# Antibody variants against a methyltransferase DNA-binding domain

The target was a methylated-DNA-[protein]-cysteine S-methyltransferase DNA binding domain-containing protein from Gammaproteobacteria: MEIDKETLIYTVIGSIPKGQVASYGQVAAIAGYPQNARLVGRLLKLMPNDSTIPWHRVVNSQGKISFPIGSNKYQEQRQKLLLEGIAFKNERVNMRVYQWQ

The starting antibody Fv comprised heavy and light variable domains: VH: EVQLLESGGGLVQPGGSLRLSCAASGFTFSDYTMSWVRQAPGKGLEWVSSIYHDTGRTYYADSVKGRFTISRDNSKNTLYLQMNSLRAEDTAVYYCARDPYGVTVVPMPFYVWGQGTTVTVSS VL: QAVLTQPASLSASPGASASLTCTLRSGLDVDWYLIYWYQQKPGSPPQYLLRYFDDSDKQQGSGVPSRFSGSKDASANAGILLISGLQSEDEADYYCMIRDSNSFVFGGGTKLTVL

Computed backbone of the complex, before any changes:
């Protein structure tokens, strides 16, 4: 039986510690699909609002939130990260400090 | 009523081992990242190790990596530090500290501190 | 090179202000870091005072008097703890701290004397 890519990706996202972030490419690579960063983005966009999976801990490789600035999702993700002790400068997080290792 | 109480300090020879404990009360222990911070006599503070509540991941200062192991037993509300291959420079007061990464708490690293337990590494 | 550098000591008169600096090493930019501050009195564990990132992202510890405040001096690459209206009980050691990667790094501490 083939293991579902979606399940593996969600499992990786669920492992990101509070107060840390991962890039889309990082999540894809850890899940075993290093060329599928776009799939990670699509899965997170489709995730239900009441999901317990910490979707907010995934940012792009430059530490930016991928949702449009001013959108409800942008503000939600930004607020969740602030509450986890992550700070923003010029709408980016410091990946040296916060990137999951 | 939040309390952290360290124990297990003492005098030990170089190369020896010691296990520190930190008994926690007054909060839901399993919701919090826990840390050890030490202070050598007459010196400043040095972070030693942290263990995350959500993932159980552990992190160590370079000065102790490979020699110290942080662990926790949520059923006993207790944090541990196993210290092996002790050196004279490990002599310090060891503090247990609570990270504020509880489910609803704004992050304030090392907000709650214990009273400390003294480790002396001496021939 | 130390990650955070604090002066070893500082003296100031009661009622005056003290400005305690916490300088980040070359290669780190203070504007990208939350700066945390702790007070320690002799024989006691440290106590959290406050954190400062910028004026829109700062937080005072519970019970910490408003005369304690944080700021930054970007030109000096430093975090600043300002204590105004100094009182004799402010005599203590003061530590800054940052998170860097998965680590926490303290400065060496400043002994503040109120004379």
């Amino acid at each position: 039986m083939e293991i579902d890519k979606e399940t593996l990706i969600y499992t990786v996202i669920g492992s990101i510690p509070k107060g840390q972030v991962a890039s889309y490419g990082q999540v894809a690579a850890i899940a075993g699909y290093p060329q599928n960063a776009r799939l990670v983005g699509r899965l997170l966009k489709l995730m239900p609002n009441d999901s317990t999976i910490p979707w907010h801990r995934v940012v792009n490789s430059q530490g930016k939130i991928s949702f449009p600035i001013g959108s409800n999702k942008y503000q939600e993700q930004r607020q969740k990260l602030l509450l986890e002790g992550i700070a923003f400068k010029n709408e980016r997080v410091n990946m040296r400090v916060y990137q999951w290792q | 009523e939040v309390q952290l109480l360290e124990s297990g300090g003492g005098l030990v020879q170089p190369g020896g081992s010691l296990r520190l404990s930190c008994a926690a009360s007054g909060f839901t222990f399993s919701d919090y990242t826990m840390s050890w911070v030490r202070q050598a006599p007459g010196k400043g503070l040095e972070w030693v190790s942290s263990i995350y509540h959500d993932t159980g991941r552990t992190y160590y200062a370079d000065s102790v990596k490979g020699r110290f192991t942080i662990s926790r037993d949520n059923s006993k509300n207790t944090l541990y530090l196993q210290m092996n291959s002790l050196r004279a420079e490990d002599t310090a007061v060891y503090y247990c500290a609570r990270d504020p990464y509880g489910v609803t708490v704004v992050p304030m690293p090392f907000y709650v501190w214990g009273q400390g337990t003294t480790v002396t590494v001496s021939s | 090179q130390a990650v955070l550098t604090q002066p070893a000591s500082l003296s100031a008169s009661p009622g005056a202000s003290a400005s305690l600096t916490c300088t980040l090493r070359s290669g780190l930019d203070v504007d990208w870091y939350l700066i945390y501050w702790y007070q320690q009195k002799p024989g006691s564990p440290p106590q959290y005072l406050l954190r400062y990132f910028d004026d829109s992202d700062k937080q005072q510890g519970s019970g910490v008097p408003s005369r304690f405040s944080g700021s930054k001096d970007a030109s000096a690459n430093a975090g600043i703890l300002l204590i105004s209206g100094l009182q004799s009980e402010d005599e203590a050691d003061y530590y800054c701290m940052i998170r860097d990667s998965n680590s926490f790094v303290f400065g060496g501490g400043t002994k503040l004397t109120v004379l």

Residues were numbered sequentially along each chain, not by an antibody convention. In the starting model, the heavy chain faced the target's Ser15 to Gln20 and the helix end at Leu83 to Gly85. The light chain covered much of the target from Ala87 to Gln101, a stretch carrying the positive side chains of Lys89, Arg92 and Arg96. All structures and effects on binding came from a computational model's assessment of the interface, and none was measured.

## The light chain on the basic patch

In trial 1, tyrosine in place of light Asp100, in CDR-L3, gave a variant predicted to bind much more weakly than the start, which served as the working design. The aspartate had formed a salt bridge with target Arg96. No reliable pose emerged for the variant, but a bulky, neutral ring could not have supplied that charge pairing.

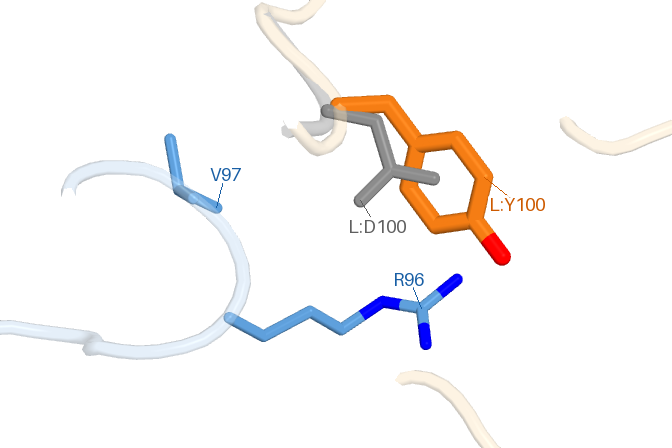
Tyrosine in place of light Asp100, overlaid on the earlier pose near target Arg96 and Val97, with the old side chain gray, the new one orange and target residues blue. Only one of the repeated predictions is pictured each time, with dashes for its possible hydrogen bonds; the text counts only contacts that most of the models share.

Trial 2 put leucine in place of light Phe53, in CDR-L2, and predicted binding was far weaker. The phenyl ring had rested against target Ala87, Phe88 and Lys89. The new contacts were uncertain, although leucine's lack of a broad, flat face suggested that hydrophobicity alone was insufficient on this loop.

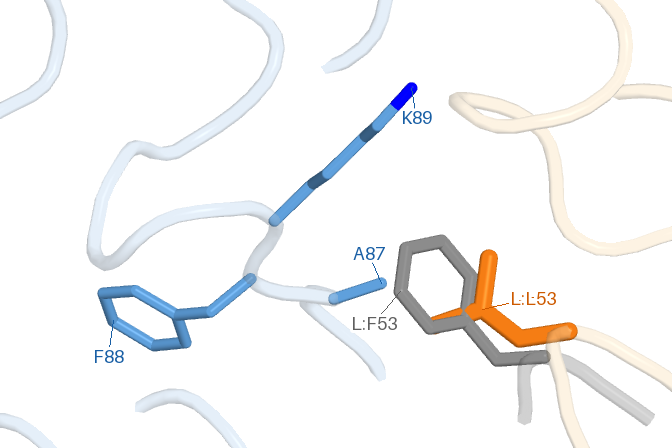
Leucine in place of light Phe53, beside target Ala87, Phe88 and Lys89.

Trial 3 combined histidine in place of heavy Gly102, in CDR-H3, with tyrosine in place of light Trp32, a framework residue beside CDR-L1. The variant was predicted to bind much more weakly and could not be placed with confidence. The glycine backbone had hydrogen-bonded to target Lys18, while the tryptophan had covered target Lys89, Arg92, Val93 and Asn94, its backbone also bonding to Asn94. Either crowding by histidine or the smaller ring of tyrosine could have been responsible.

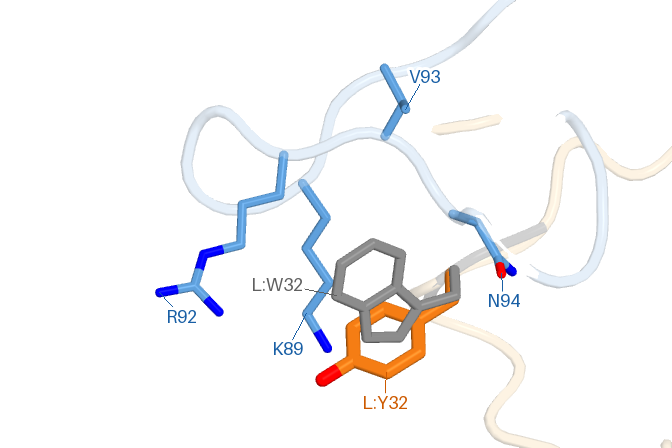
Tyrosine in place of light Trp32, overlaid on the earlier pose with target Lys89, Arg92, Val93 and Asn94.

With only valine in place of light Trp32, the Fv of trial 4 was also predicted to bind far more weakly. Its orientation was unresolved, but a short, branched side chain probably could not span the target surface from Lys89 to Asn94 as the indole had.

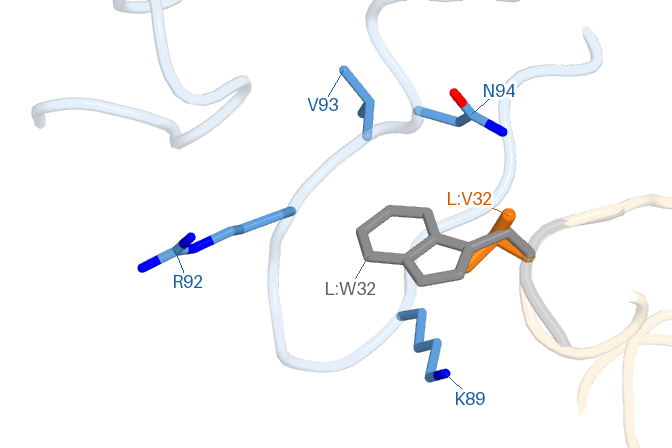
Valine in place of light Trp32, superimposed on the earlier pose with target Lys89, Arg92, Val93 and Asn94.

Proline in place of light Leu34, also in the framework, weakened predicted binding in trial 5. The leucine had lain against target Ala87, and the variant gave no dependable contacts for comparison. Proline restricts the backbone and removes its amide hydrogen, which may have disturbed the segment carrying light Trp32. The start remained the working design.

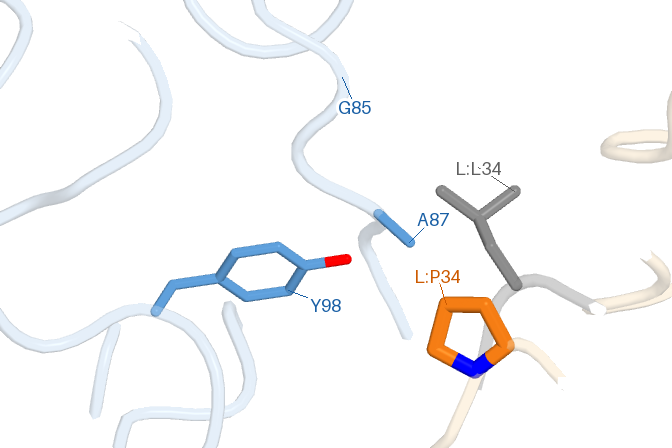
Proline in place of light Leu34, near target Gly85, Ala87 and Tyr98.

## CDR-H3 and the neighboring light-chain contacts

Trial 6 placed serine at the position of heavy Pro107, in CDR-H3, and the variant was predicted to bind more tightly. Proline had sat against target Leu83, Glu84 and Gly85. Serine kept the Glu84 contact and formed a hydrogen bond between its backbone and that of Leu83. Helix ends often expose carbonyl groups, so the amide hydrogen that proline lacks plausibly found a partner there.

Elsewhere, heavy Arg57 gained contact with target Pro17. Light Asp29 lost its salt bridge to target Lys89, light Trp32 its contact with target Val93, and light Arg99 its hydrogen bond to the backbone of target Gly19. The serine variant became the working design.

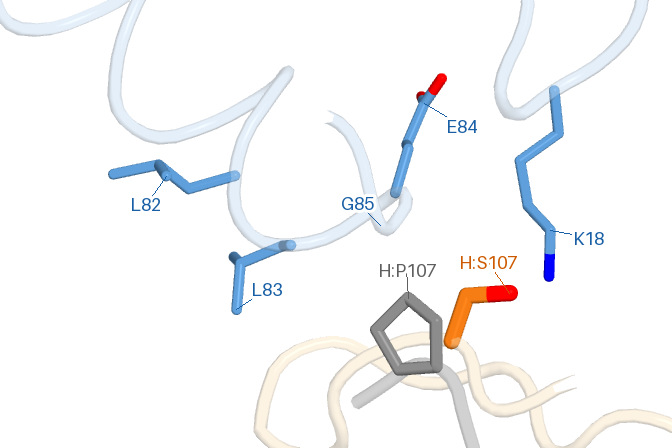
Serine in place of heavy Pro107, with target Lys18 and Leu82 to Gly85.

Trial 7 paired proline in place of light Asp29, in CDR-L1, with asparagine in place of light Arg99, in CDR-L3, and computed binding was much weaker. Asp29 had by then only grazed target Lys89, whereas Arg99 had leaned on target Val97. The variant's pose was uncertain, and a stiffened loop could not be distinguished from lost side-chain reach as the cause.

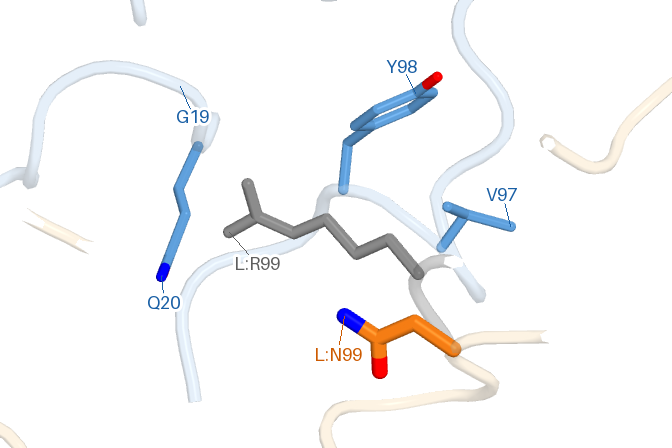
Asparagine in place of light Arg99, with target Gly19, Gln20, Val97 and Tyr98.

Tyrosine in place of light Phe53, in trial 8, left the Fv predicted to bind far more weakly, with no trustworthy arrangement on the target. The substitution added only a hydroxyl to the ring that had met target Ala87, Phe88 and Lys89. Together with the leucine result, this suggested a close fit that needed an aromatic face and tolerated no polar extension.

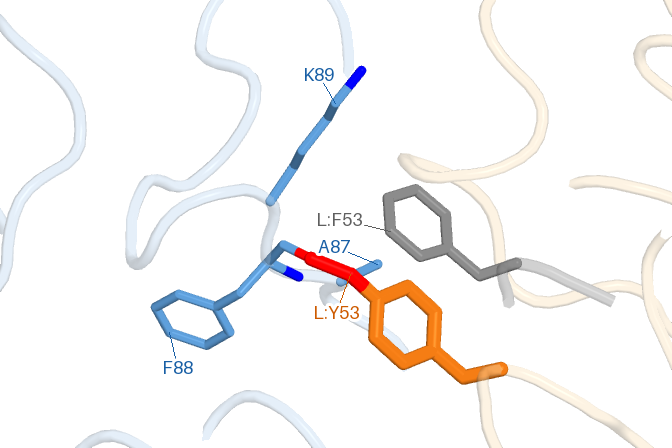
Tyrosine in place of light Phe53, beside target Ala87, Phe88 and Lys89.

In trial 9, proline in place of heavy Val103, in CDR-H3, accompanied phenylalanine in place of light Trp32. The variant was expected to bind much more weakly, and its contacts could not be assigned. The valine had only brushed target Leu83, while the tryptophan had engaged target Lys89, Arg92 and Asn94. Lost ring area was a plausible cause, but proline could also have distorted the heavy loop.

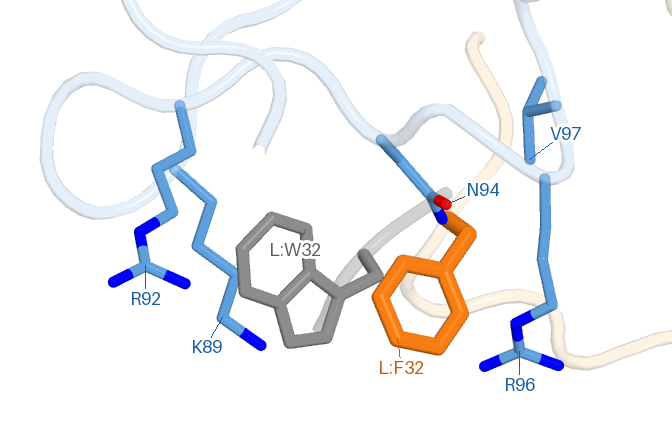
Phenylalanine in place of light Trp32, with target Lys89, Arg92, Asn94, Arg96 and Val97.

## CDR-H2 and the target's proline-lysine loop

Trial 10 introduced tryptophan in place of heavy Asp54, and the model predicted far weaker binding. The aspartate had touched target Pro17 and Lys18, hydrogen-bonded to the Lys18 backbone and formed a salt bridge with target Arg57. Although the variant had no settled pose, a large, neutral indole was an unlikely substitute for a compact carboxylate in either polar interaction.

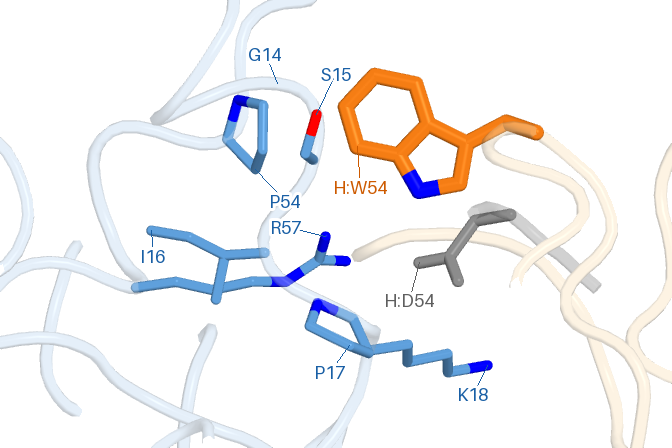
Tryptophan in place of heavy Asp54, with target Gly14 to Lys18, Pro54 and Arg57.

With lysine in place of heavy Tyr59, the variant of trial 11 was predicted to bind more weakly. The tyrosine had hydrogen-bonded to target Gln20 and the backbone of target Gln101, whereas lysine made only glancing contact with Gln101. The rigid ring probably held its hydroxyl between these partners in a way that a flexible amine could not reproduce.

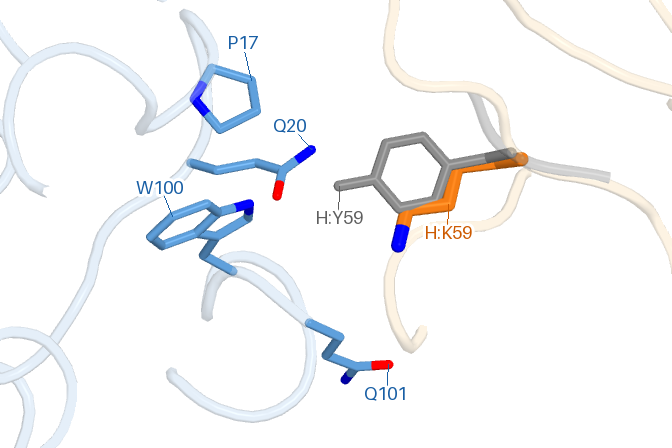
Lysine in place of heavy Tyr59, with target Pro17, Gln20, Trp100 and Gln101.

## Both chains around the helix end and basic loop

Glutamine in place of light Trp32 made predicted binding much weaker in trial 12. No convincing pose showed whether the amide reached target Lys89, Arg92 or Asn94. As with valine, the likely deficit was a wide ring for the long lysine and arginine side chains to lie against.

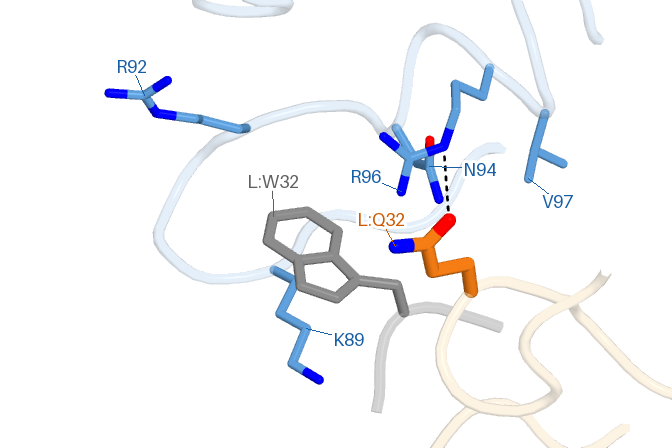
Glutamine in place of light Trp32, with target Lys89, Arg92, Asn94, Arg96 and Val97.

Trial 13 put glutamine in place of heavy Ser107, and the Fv was predicted to bind far more weakly. Glutamine contacted target Glu84 and Gly85, but the backbone hydrogen bond to target Leu83 disappeared. Because glutamine also has a backbone amide hydrogen, merely avoiding proline was not enough. Serine's small size may have let the two backbones approach closely.

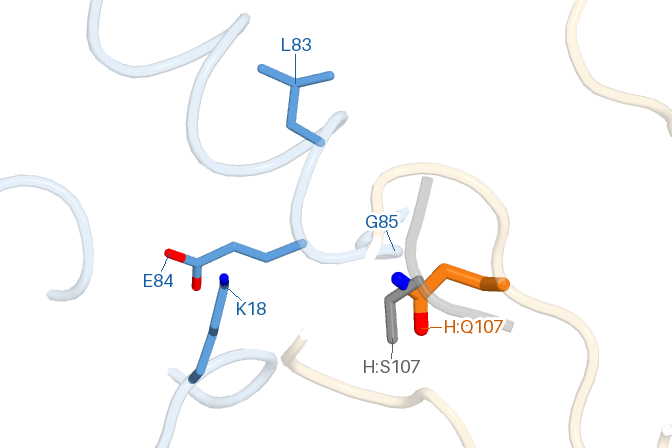
Glutamine in place of heavy Ser107, with target Lys18, Leu83, Glu84 and Gly85.

Isoleucine in place of heavy Tyr52, in CDR-H2, and tyrosine in place of light Asp31, in CDR-L1, together gave much weaker predicted binding in trial 14. Tyr52 had rested on target Pro17, and Asp31 had lain against target Lys89 and formed a salt bridge with it. The new geometry was unreliable, and losing either the ring-proline contact or the charge pair could have explained the result.

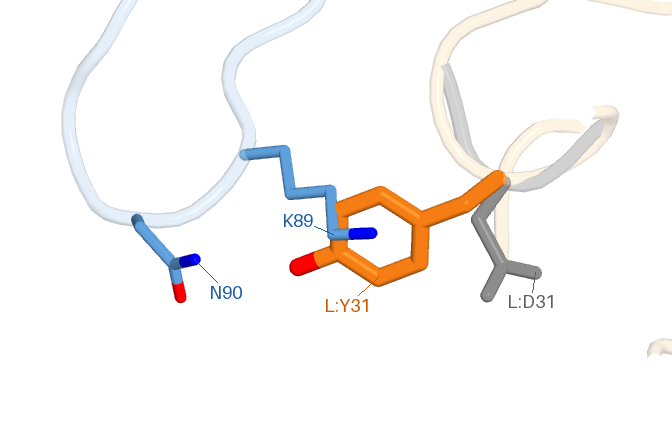
Tyrosine in place of light Asp31, overlaid on the earlier pose with target Lys89 and Asn90.

Trial 15 placed tryptophan at both heavy Val105, in CDR-H3, and light Asp31, and the variant was computed to bind far more weakly. The valine had scarcely reached target Leu83, and the acidic partner of target Lys89 was again removed. The model found no clear placement, and the effects of added bulk and lost charge could not be separated. The working design still differed from the start only by heavy Ser107.

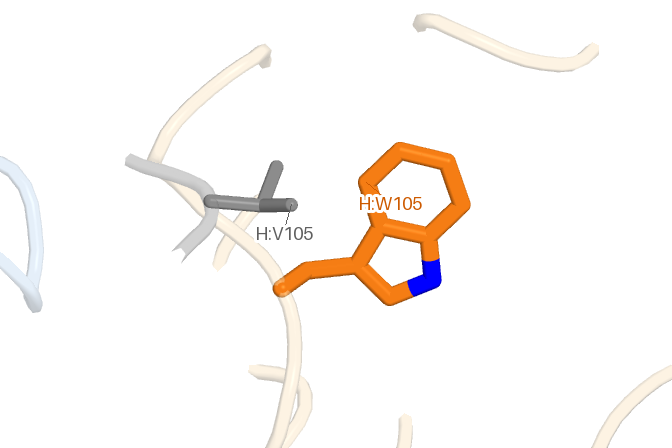
Tryptophan in place of heavy Val105, overlaid on the earlier pose, with no target residue near enough to draw.

## Positions at and behind the edge of the interface

In trial 16, valine in place of light Leu34 produced a variant predicted to bind more tightly. Leucine had pressed against target Ala87, while valine only skimmed target Ala87 and Tyr98. However, light Arg51 gained a hydrogen bond to the backbone of target Gly85, and light Asn102 gained packing against target Gln101. The shorter side chain may have let its surroundings settle closer, without the backbone restriction of proline. Valine was carried into the working design.

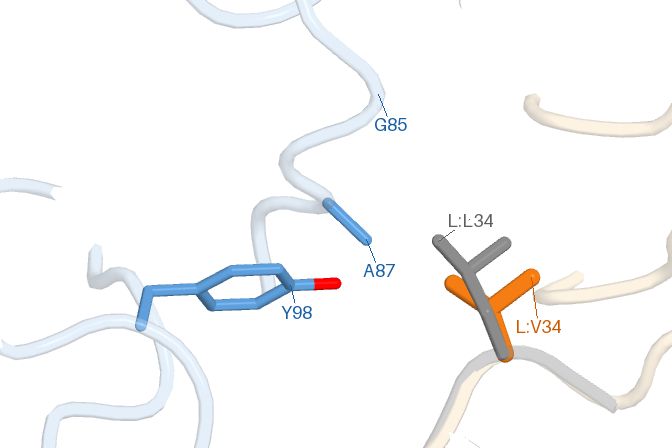
Valine in place of light Leu34, near target Gly85, Ala87 and Tyr98.

Trial 17 combined asparagine in place of heavy Pro100, in CDR-H3, with tryptophan in place of light Phe104, in CDR-L3, and tighter binding was predicted. Neither position made a persistent target contact before or after. Light Arg99 gained a hydrogen bond to the backbone of target Val97, while the side chain of light Ser101 lost one to the backbone of target Arg96. This exchange did not clearly explain the gain, and neither substitution could be credited alone. Both were retained.

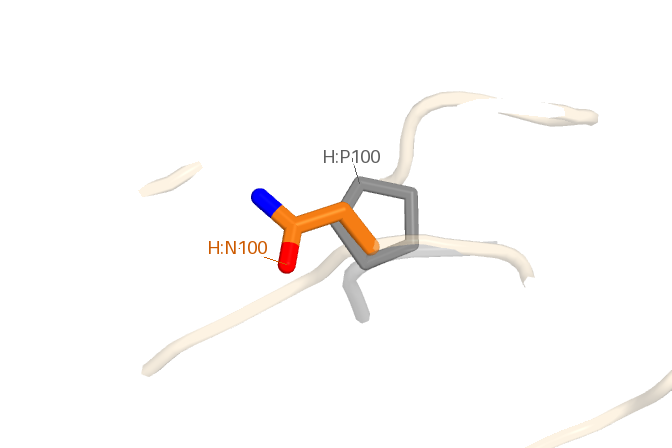
Asparagine in place of heavy Pro100, with no target residue near enough to draw.

## The whole interface

The best design overall carried heavy Asn100 and Ser107 with light Val34 and Trp104, and was predicted to bind much more tightly than the start, through a confidently modelled interface.

Its sequence was: VH: EVQLLESGGGLVQPGGSLRLSCAASGFTFSDYTMSWVRQAPGKGLEWVSSIYHDTGRTYYADSVKGRFTISRDNSKNTLYLQMNSLRAEDTAVYYCARDNYGVTVVSMPFYVWGQGTTVTVSS VL: QAVLTQPASLSASPGASASLTCTLRSGLDVDWYVIYWYQQKPGSPPQYLLRYFDDSDKQQGSGVPSRFSGSKDASANAGILLISGLQSEDEADYYCMIRDSNSWVFGGGTKLTVL

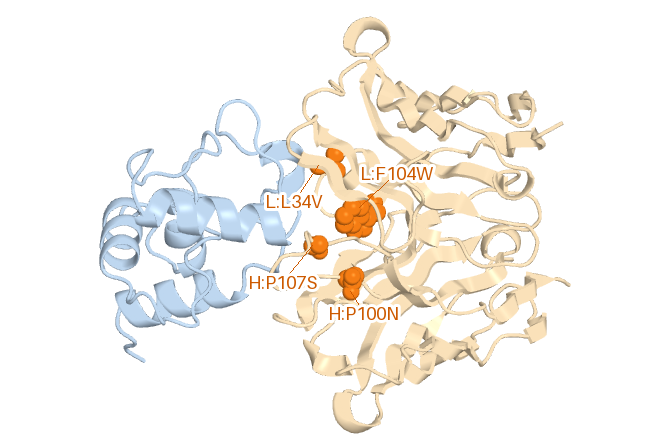
The final complex, with the target pale blue, the binder pale orange and side chains that differ from the start shown as orange spheres.

On the light chain, the predictions favored specific aromatic rings: Trp32 across target Lys89, Arg92 and Asn94, and Phe53 against target Ala87 to Lys89. They also favored compact acids opposite the target's arginines, with light Asp100 meeting target Arg96 and heavy Asp54 meeting target Arg57 and the backbone of target Lys18. Heavy Tyr59 was preferred to lysine for bridging target Gln20 and Gln101. Support for heavy Tyr52 and light Asp31 and Arg99 was less direct, because they were changed only in pairs.

Smaller residues were favored at two positions near the target's helix end: serine at heavy 107, with a backbone bond to target Leu83, and valine at light 34, with light Arg51 bonding to target Gly85. Heavy Asn100 and light Trp104 were supported only as a pair. The predictions argued against shrinking light Trp32, removing or hydroxylating the ring of light Phe53, exchanging the salt-bridging aspartates for bulky aromatics, and placing proline at light 34 or proline or glutamine at heavy 107.